Substitutions in a nanobody against a Clostridium helix-turn-helix protein

The target was a helix-turn-helix type 11 domain-containing protein from Clostridium, and the sequence used may represent only one domain of it.

Target sequence: MVYINSRCKKILEMLLNAEYYTSLKQITEELGVSKRSIYYDICKLNEWLTYYNVSELEIIRGKGIIISKKDKQKINMIVY

The binder was a nanobody (VHH) of 112 residues, numbered sequentially along the chain.

Starting design: EVQLVESGGGLVQAGGSLRLSCVASGITLRGRTMAWYRQPPGNERDWVATILPDGTRYADSVKGRFTVSRDNAKNTLYLQMNSLEPEDTATYYCWDLKTEIWGQGTLVTVSS

Predicted starting complex, target first:
Amino acid sequence: MVYINSRCKKILEMLLNAEYYTSLKQITEELGVSKRSIYYDICKLNEWLTYYNVSELEIIRGKGIIISKKDKQKINMIVY
Amino acid sequence: EVQLVESGGGLVQAGGSLRLSCVASGITLRGRTMAWYRQPPGNERDWVATILPDGTRYADSVKGRFTVSRDNAKNTLYLQMNSLEPEDTATYYCWDLKTEIWGQGTLVTVSS
Repeated sequence: MVYINSRCKKILEMLLNAEYYTSLKQITEELGVSKRSIYYDICKLNEWLTYYNVSELEIIRGKGIIISKKDKQKINMIVY
Repeated sequence: EVQLVESGGGLVQAGGSLRLSCVASGITLRGRTMAWYRQPPGNERDWVATILPDGTRYADSVKGRFTVSRDNAKNTLYLQMNSLEPEDTATYYCWDLKTEIWGQGTLVTVSS
């Protein structure tokens, strides 16, 4: 059984519920943590995603992170 | 080139059992996230079951009756279907999450 910590889960939930890019500023403000912490959390999420064969999250300069509709469906198959 | 080939479909009476196979080439199934889907006649493709590196998931409609498994040595994904109902009639497809490749499907018909 593979798990992710609660902060990573919160980031994942934000991204799954978003219809457009979620900026790093939005994530830092929501979680009350530094950008450095968010980069580490994304690395952990990417390890988790790769373990389940899902594409890694990319931080797009000036926009943030988006999960495609197809990747959202894949992630839902894993968590639910 | 990645290929998934389903087999084992056929005609079976309600209450019966079938085991479907999905033989993979071009990928190694060990540790992969894969799924079975089905498309009833005239309907959309529905999720049936997922096999994860560390577990399995099932749609509520098949839970307790269907079991997904894999044989790494044969590079084959299986779907064991027990207590079949007419509502299980569909073309069954295997699917690889990473490559998004579908098999050609195998038809299962459950008669009452």

The site comprised helical residues of the target, including Y51, Y52, K70, K74, M77 and I78, and loop residues such as M1, N53 and V54. It offered aromatic and aliphatic surface, hydrogen-bonding groups and a pair of positive charges. The nanobody began with CDR1 beside the target's Y52 and N53, CDR2 along Y51, Y52, M77 and I78, and CDR3 extending from N53 to the lysines.

All structures and binding outcomes here came from computation, not measurement. Each step made a single substitution in the best design so far, the incumbent, and was judged against it.

Step 1. L52I, in CDR2, was predicted to weaken binding. Isoleucine lay against the target's Y52 and I78 just as leucine had, and the binder's Y37 and R57 even gained contacts. The contacts therefore did not explain the loss, although branching closer to the backbone may have fitted less well. Leucine was kept.

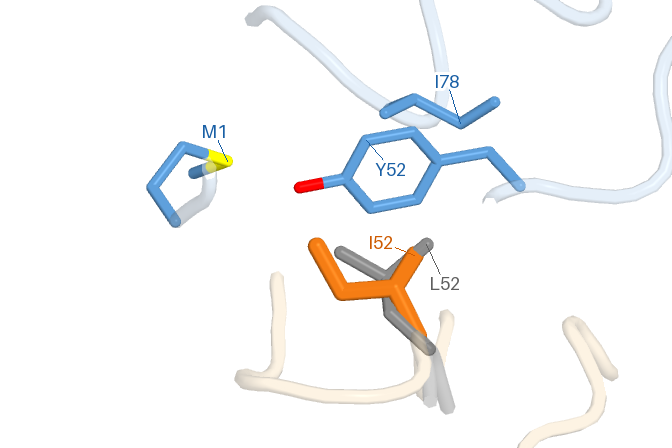
L52I near the target's M1, Y52 and I78, with the old side chain gray, the new one orange and target residues blue. The close-ups each come from a single predicted structure, whose polar contacts are dashed; the description keeps to bonds found in a majority of the models.

Step 2. With T50V, also in CDR2, the modelled interface improved. Both residues touched the target's M77, but valine has a methyl where threonine has a hydroxyl, which probably suited the nonpolar methionine better at almost the same size. The binder's R57 also moved its backbone hydrogen bonding from the target's I78 to M77 and Y80 in this model. The variant became the incumbent.

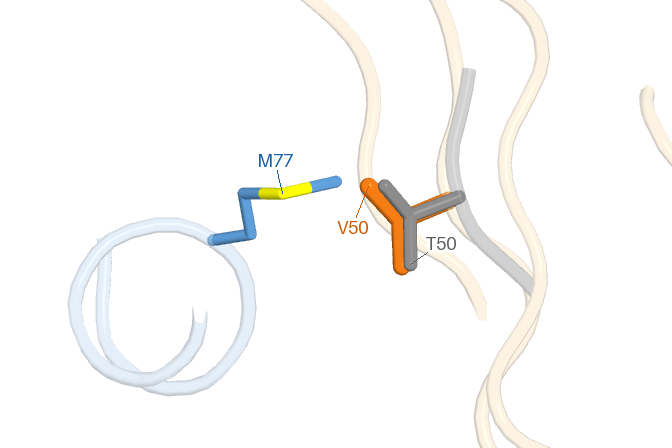
T50V beside the target's M77.

Step 3. T33I, in CDR1, gave a large predicted loss. Threonine had hydrogen-bonded to the target's Y52 backbone and to N53, which the binder's main chain also engaged. The variant could not be placed reliably on the target, so its contacts were unknown. Isoleucine is larger and has no hydroxyl, and presumably could not join this polar network. It was rejected.

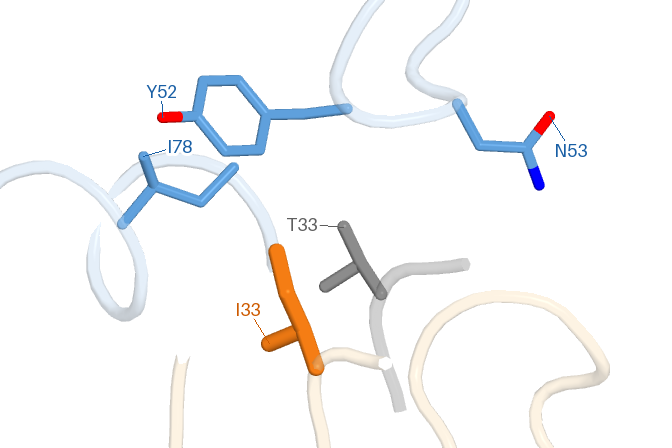
T33I with the target's Y52, N53 and I78.

Step 4. The CDR3 variant E100D was predicted to bind more weakly. Glutamate had formed salt bridges with both K70 and K74 of the target, whereas aspartate reached only K70. The charge was the same, so a side chain one methylene shorter seemed unable to serve both lysines. Glutamate stayed.

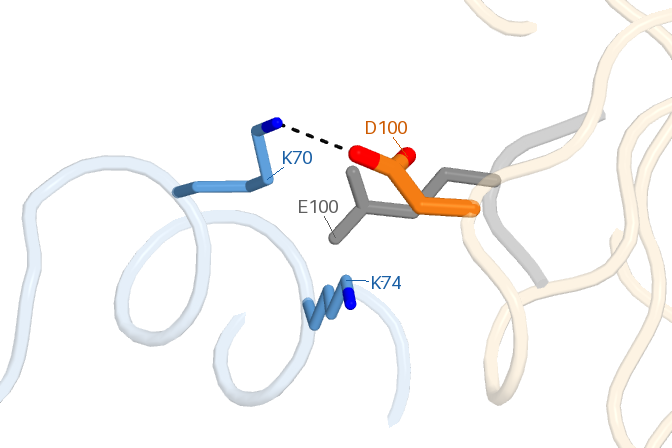
E100D with the target's K70 and K74.

Step 5. L97F, in CDR3, produced a large predicted gain. Leucine had rested against the target's N53, V54 and K74, with a hydrogen bond from its own backbone to K74. Phenylalanine preserved all of this and also reached M77 and I78, while the binder's W95 shifted from M77 to K70. The broad ring probably covered hydrophobic surface that leucine had left unfilled. F97 was carried forward.

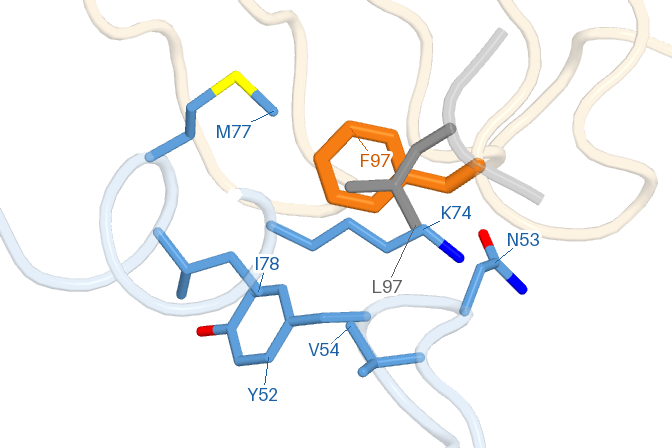
L97F among the target's Y52, N53, V54, K74, M77 and I78.

Step 6. R57L, in CDR2, was predicted to be deleterious. In the incumbent's model, arginine lay against the target's I78 and hydrogen-bonded to its backbone. Leucine retained only the nonpolar contact, and the binder's W95 lost touch with the target's K70. The short, branched side chain apparently offered nothing in exchange for the missing bond, and it was not adopted.

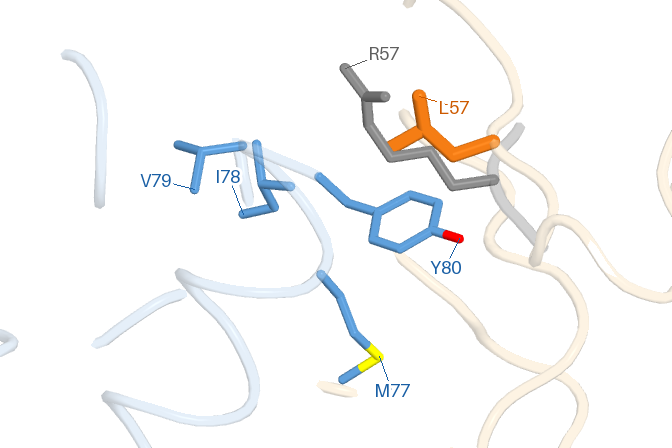
R57L near the target's M77, I78, V79 and Y80.

Step 7. For E100R, the modelled interface deteriorated sharply. Glutamate had paired with the target's K70 and K74, despite lying near the like-charged D71. No dependable binding arrangement emerged for the arginine variant. Reversing the charge would remove both salt bridges and bring a cation up to two lysines, which probably outweighed any attraction to D71. The incumbent stood.

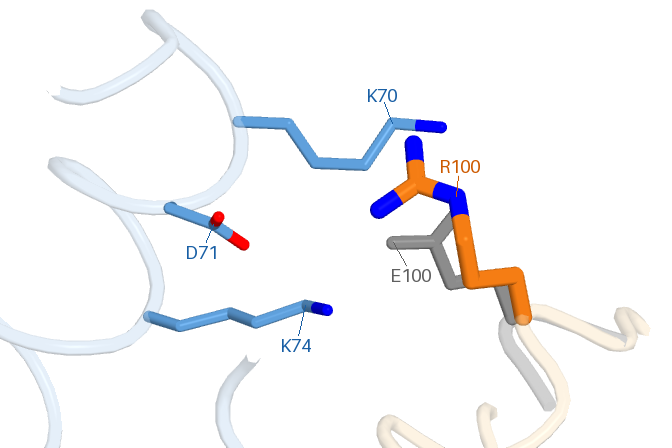
E100R overlaid on the earlier design's pose, with the target's K70, D71 and K74.

Step 8. P53E, in CDR2, was predicted to weaken binding greatly. Proline had nestled against both Y51 and Y52 of the target. Glutamate touched only Y51, gaining a hydrogen bond to it, and the binder's R57 and W95 also lost contacts. One new bond seemed a poor trade for a rigid, nonpolar ring that fitted two tyrosines and may have shaped the loop. Proline remained.

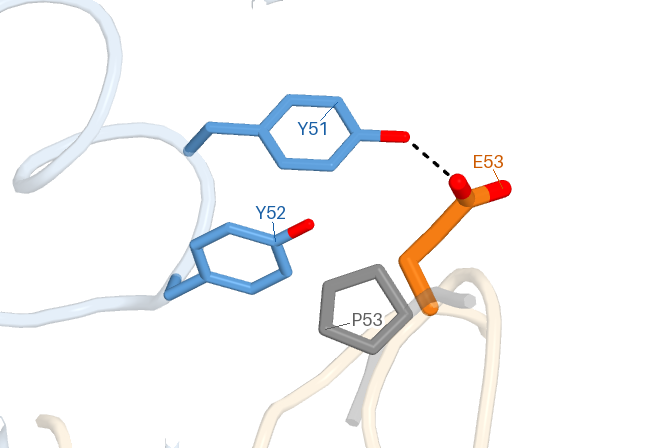
P53E against the target's Y51 and Y52.

Step 9. D54F, the next position in CDR2, brought a predicted loss. Aspartate had contacted the target's Y51 and Y52 and hydrogen-bonded to Y52. Phenylalanine lay against M1 and Y51 instead, leaving Y52 altogether. Added hydrophobic surface apparently did not compensate for that polar bond, so the substitution was dropped.

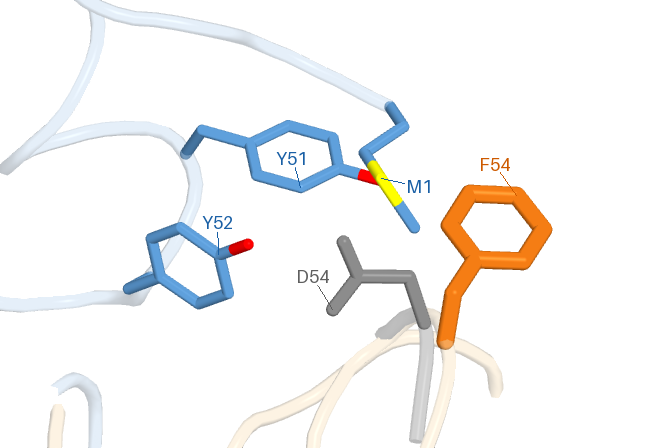
D54F with the target's M1, Y51 and Y52.

Step 10. The V50M variant was predicted to bind far more weakly. Methionine still met the target's M77, as valine had, but three other binder residues lost contacts: R57 with I78, W95 with K70 and F97 with N53. The longer side chain may have crowded a space suited to a compact one and disturbed the surrounding fit. Valine was retained.

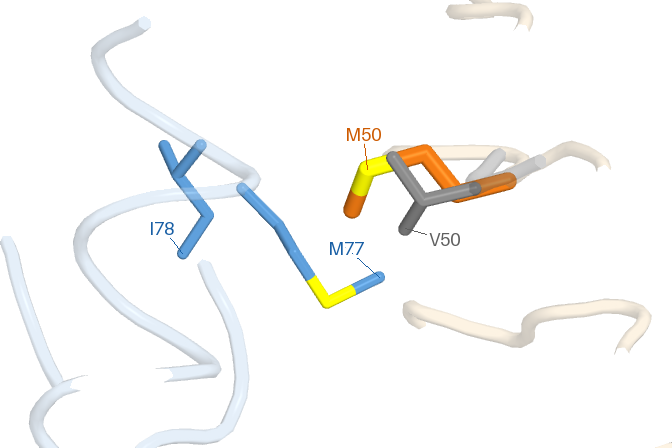
V50M beside the target's M77 and I78.

Step 11. G31S, in CDR1, was predicted to be neutral. Glycine had only grazed the target's N53, and serine did no more. At this fringe of the interface, a small added side chain seemed to have little to engage or obstruct. The incumbent kept its glycine.

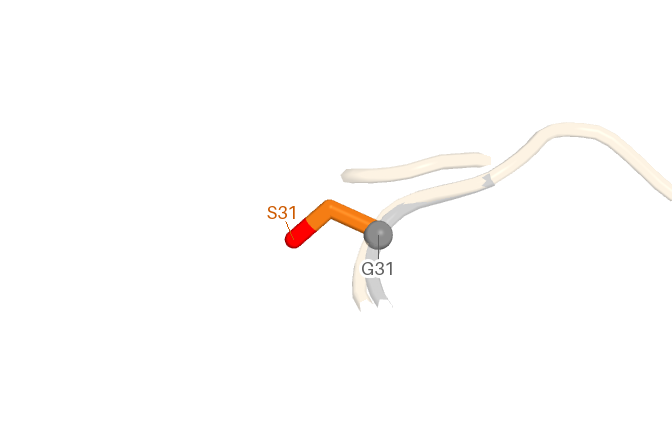
G31S, with no target residue close enough to be drawn.

Step 12. R57M left predicted binding essentially unchanged. Methionine gave up arginine's contact and backbone hydrogen bond with the target's I78 and settled against Y80. The binder's framework also engaged Y80, through packing by W47 and a hydrogen bond from D60. These additions, absent with leucine in step 6, may have offset the loss. With no net gain, arginine stayed.

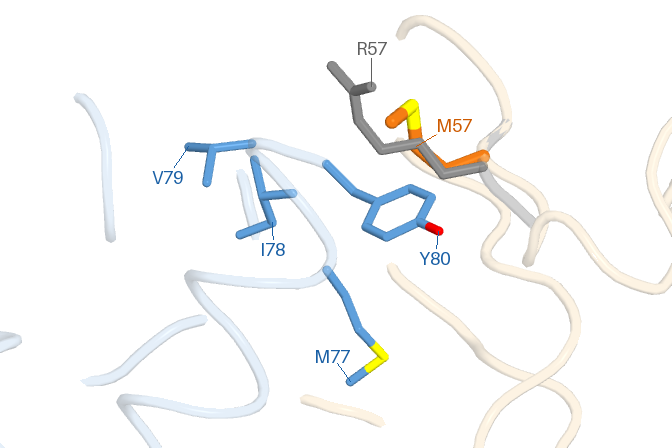
R57M near the target's M77, I78, V79 and Y80.

Step 13. D54N was likewise predicted to be neutral. Asparagine kept aspartate's contacts with the target's Y51 and Y52, including the hydrogen bond to Y52, and also touched M1. Taken with step 9, this suggested that a small hydrogen-bonding group mattered here more than negative charge. The incumbent was unchanged.

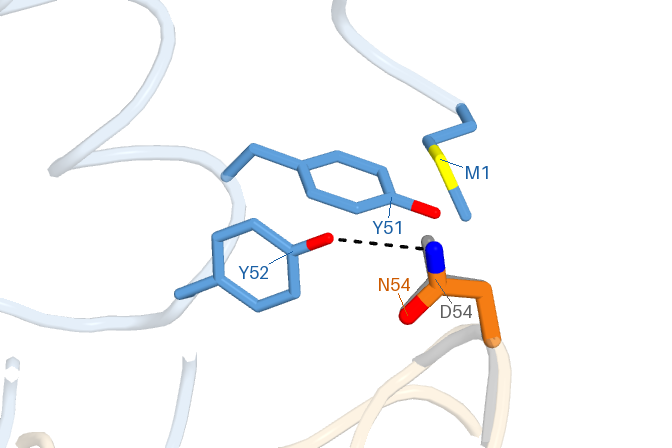
D54N with the target's M1, Y51 and Y52.

Step 14. T33S was predicted to strengthen binding. Serine reproduced all of threonine's interactions with the target's Y52 and N53, so the local contacts did not explain the gain. Elsewhere, the binder's W47 and D60 engaged the target's Y80 and the binder's L52 met I78, while R57, W95 and F97 each shed a contact. Removing a methyl while keeping the hydroxyl may have let the nanobody settle more comfortably. This design became the incumbent.

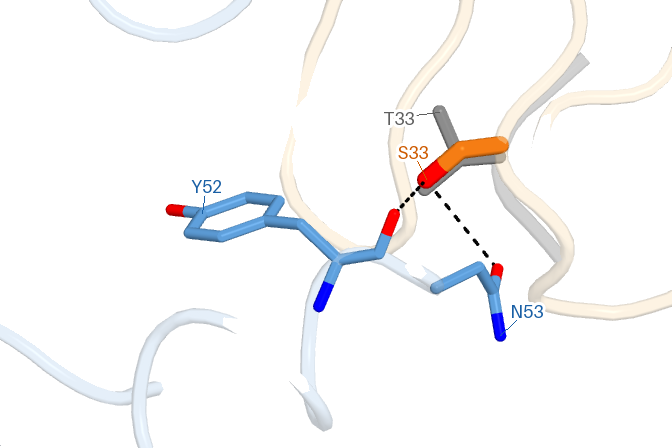
T33S beside the target's Y52 and N53.

Step 15. S33F was predicted to be strongly deleterious. Phenylalanine still touched the target's Y52 and N53, but every hydrogen bond made by serine disappeared, including the one from its main chain. The binder's D54 also lost contact with the target's Y51. As with isoleucine, a bulky nonpolar group seemed incompatible with this polar spot. Serine was kept.

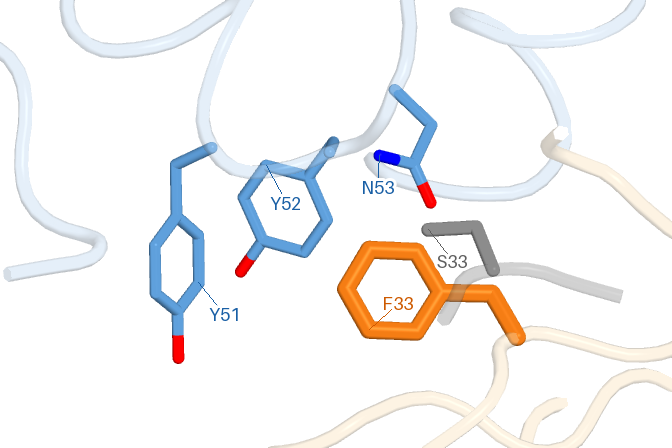
S33F with the target's Y51, Y52 and N53.

Step 16. E100Y resulted in a large predicted loss. Tyrosine lay against the target's K70 and K74 and hydrogen-bonded to D71 and K74, but both of glutamate's salt bridges were gone. Neutral contacts apparently could not replace the charge pairing, even with the like-charge encounter at D71 removed. Glutamate remained.

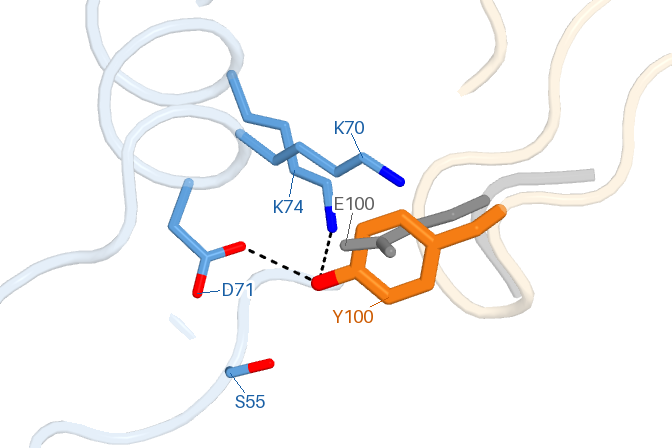
E100Y with the target's S55, K70, D71 and K74.

The best design overall was the incumbent from step 14, carrying T33S, T50V and L97F. It was predicted to bind far more tightly than the starting nanobody, and its interface was modelled with confidence.

Final design: EVQLVESGGGLVQAGGSLRLSCVASGITLRGRSMAWYRQPPGNERDWVAVILPDGTRYADSVKGRFTVSRDNAKNTLYLQMNSLEPEDTATYYCWDFKTEIWGQGTLVTVSS

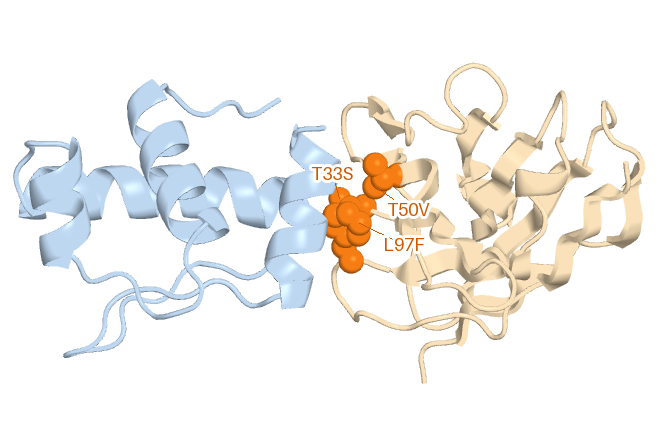
The whole final complex, with the target pale blue, the binder pale orange and side chains that differ from the start as orange spheres.

For this target, the predictions favored closely fitted nonpolar side chains around M77 and I78. At binder position 97, an aromatic ring that reached both gave the largest predicted gain. Binder position 50 called for compact valine over polar threonine or long methionine, and position 52 preferred leucine to isoleucine. The framework's Y37, W47 and D60 completed this side of the interface at the target's M77 and Y80, although they were never varied.

The polar contacts appeared to depend on size as well as chemistry. The predictions favored a small hydroxyl at binder position 33, serine best of those tried, facing the target's Y52 backbone and N53. At binder position 100 they favored glutamate, with the charge and reach to pair with the target's K70 and K74. Against the target's Y51 and Y52, they favored the binder's P53 followed by aspartate or asparagine at 54. Binder position 57 accepted arginine or methionine, and position 31 tolerated glycine or serine.

The changes to avoid, on these predictions, were bulky hydrophobes at binder positions 33 and 54, glutamate in place of P53, leucine at 57, and a shorter, neutral or positive replacement for E100.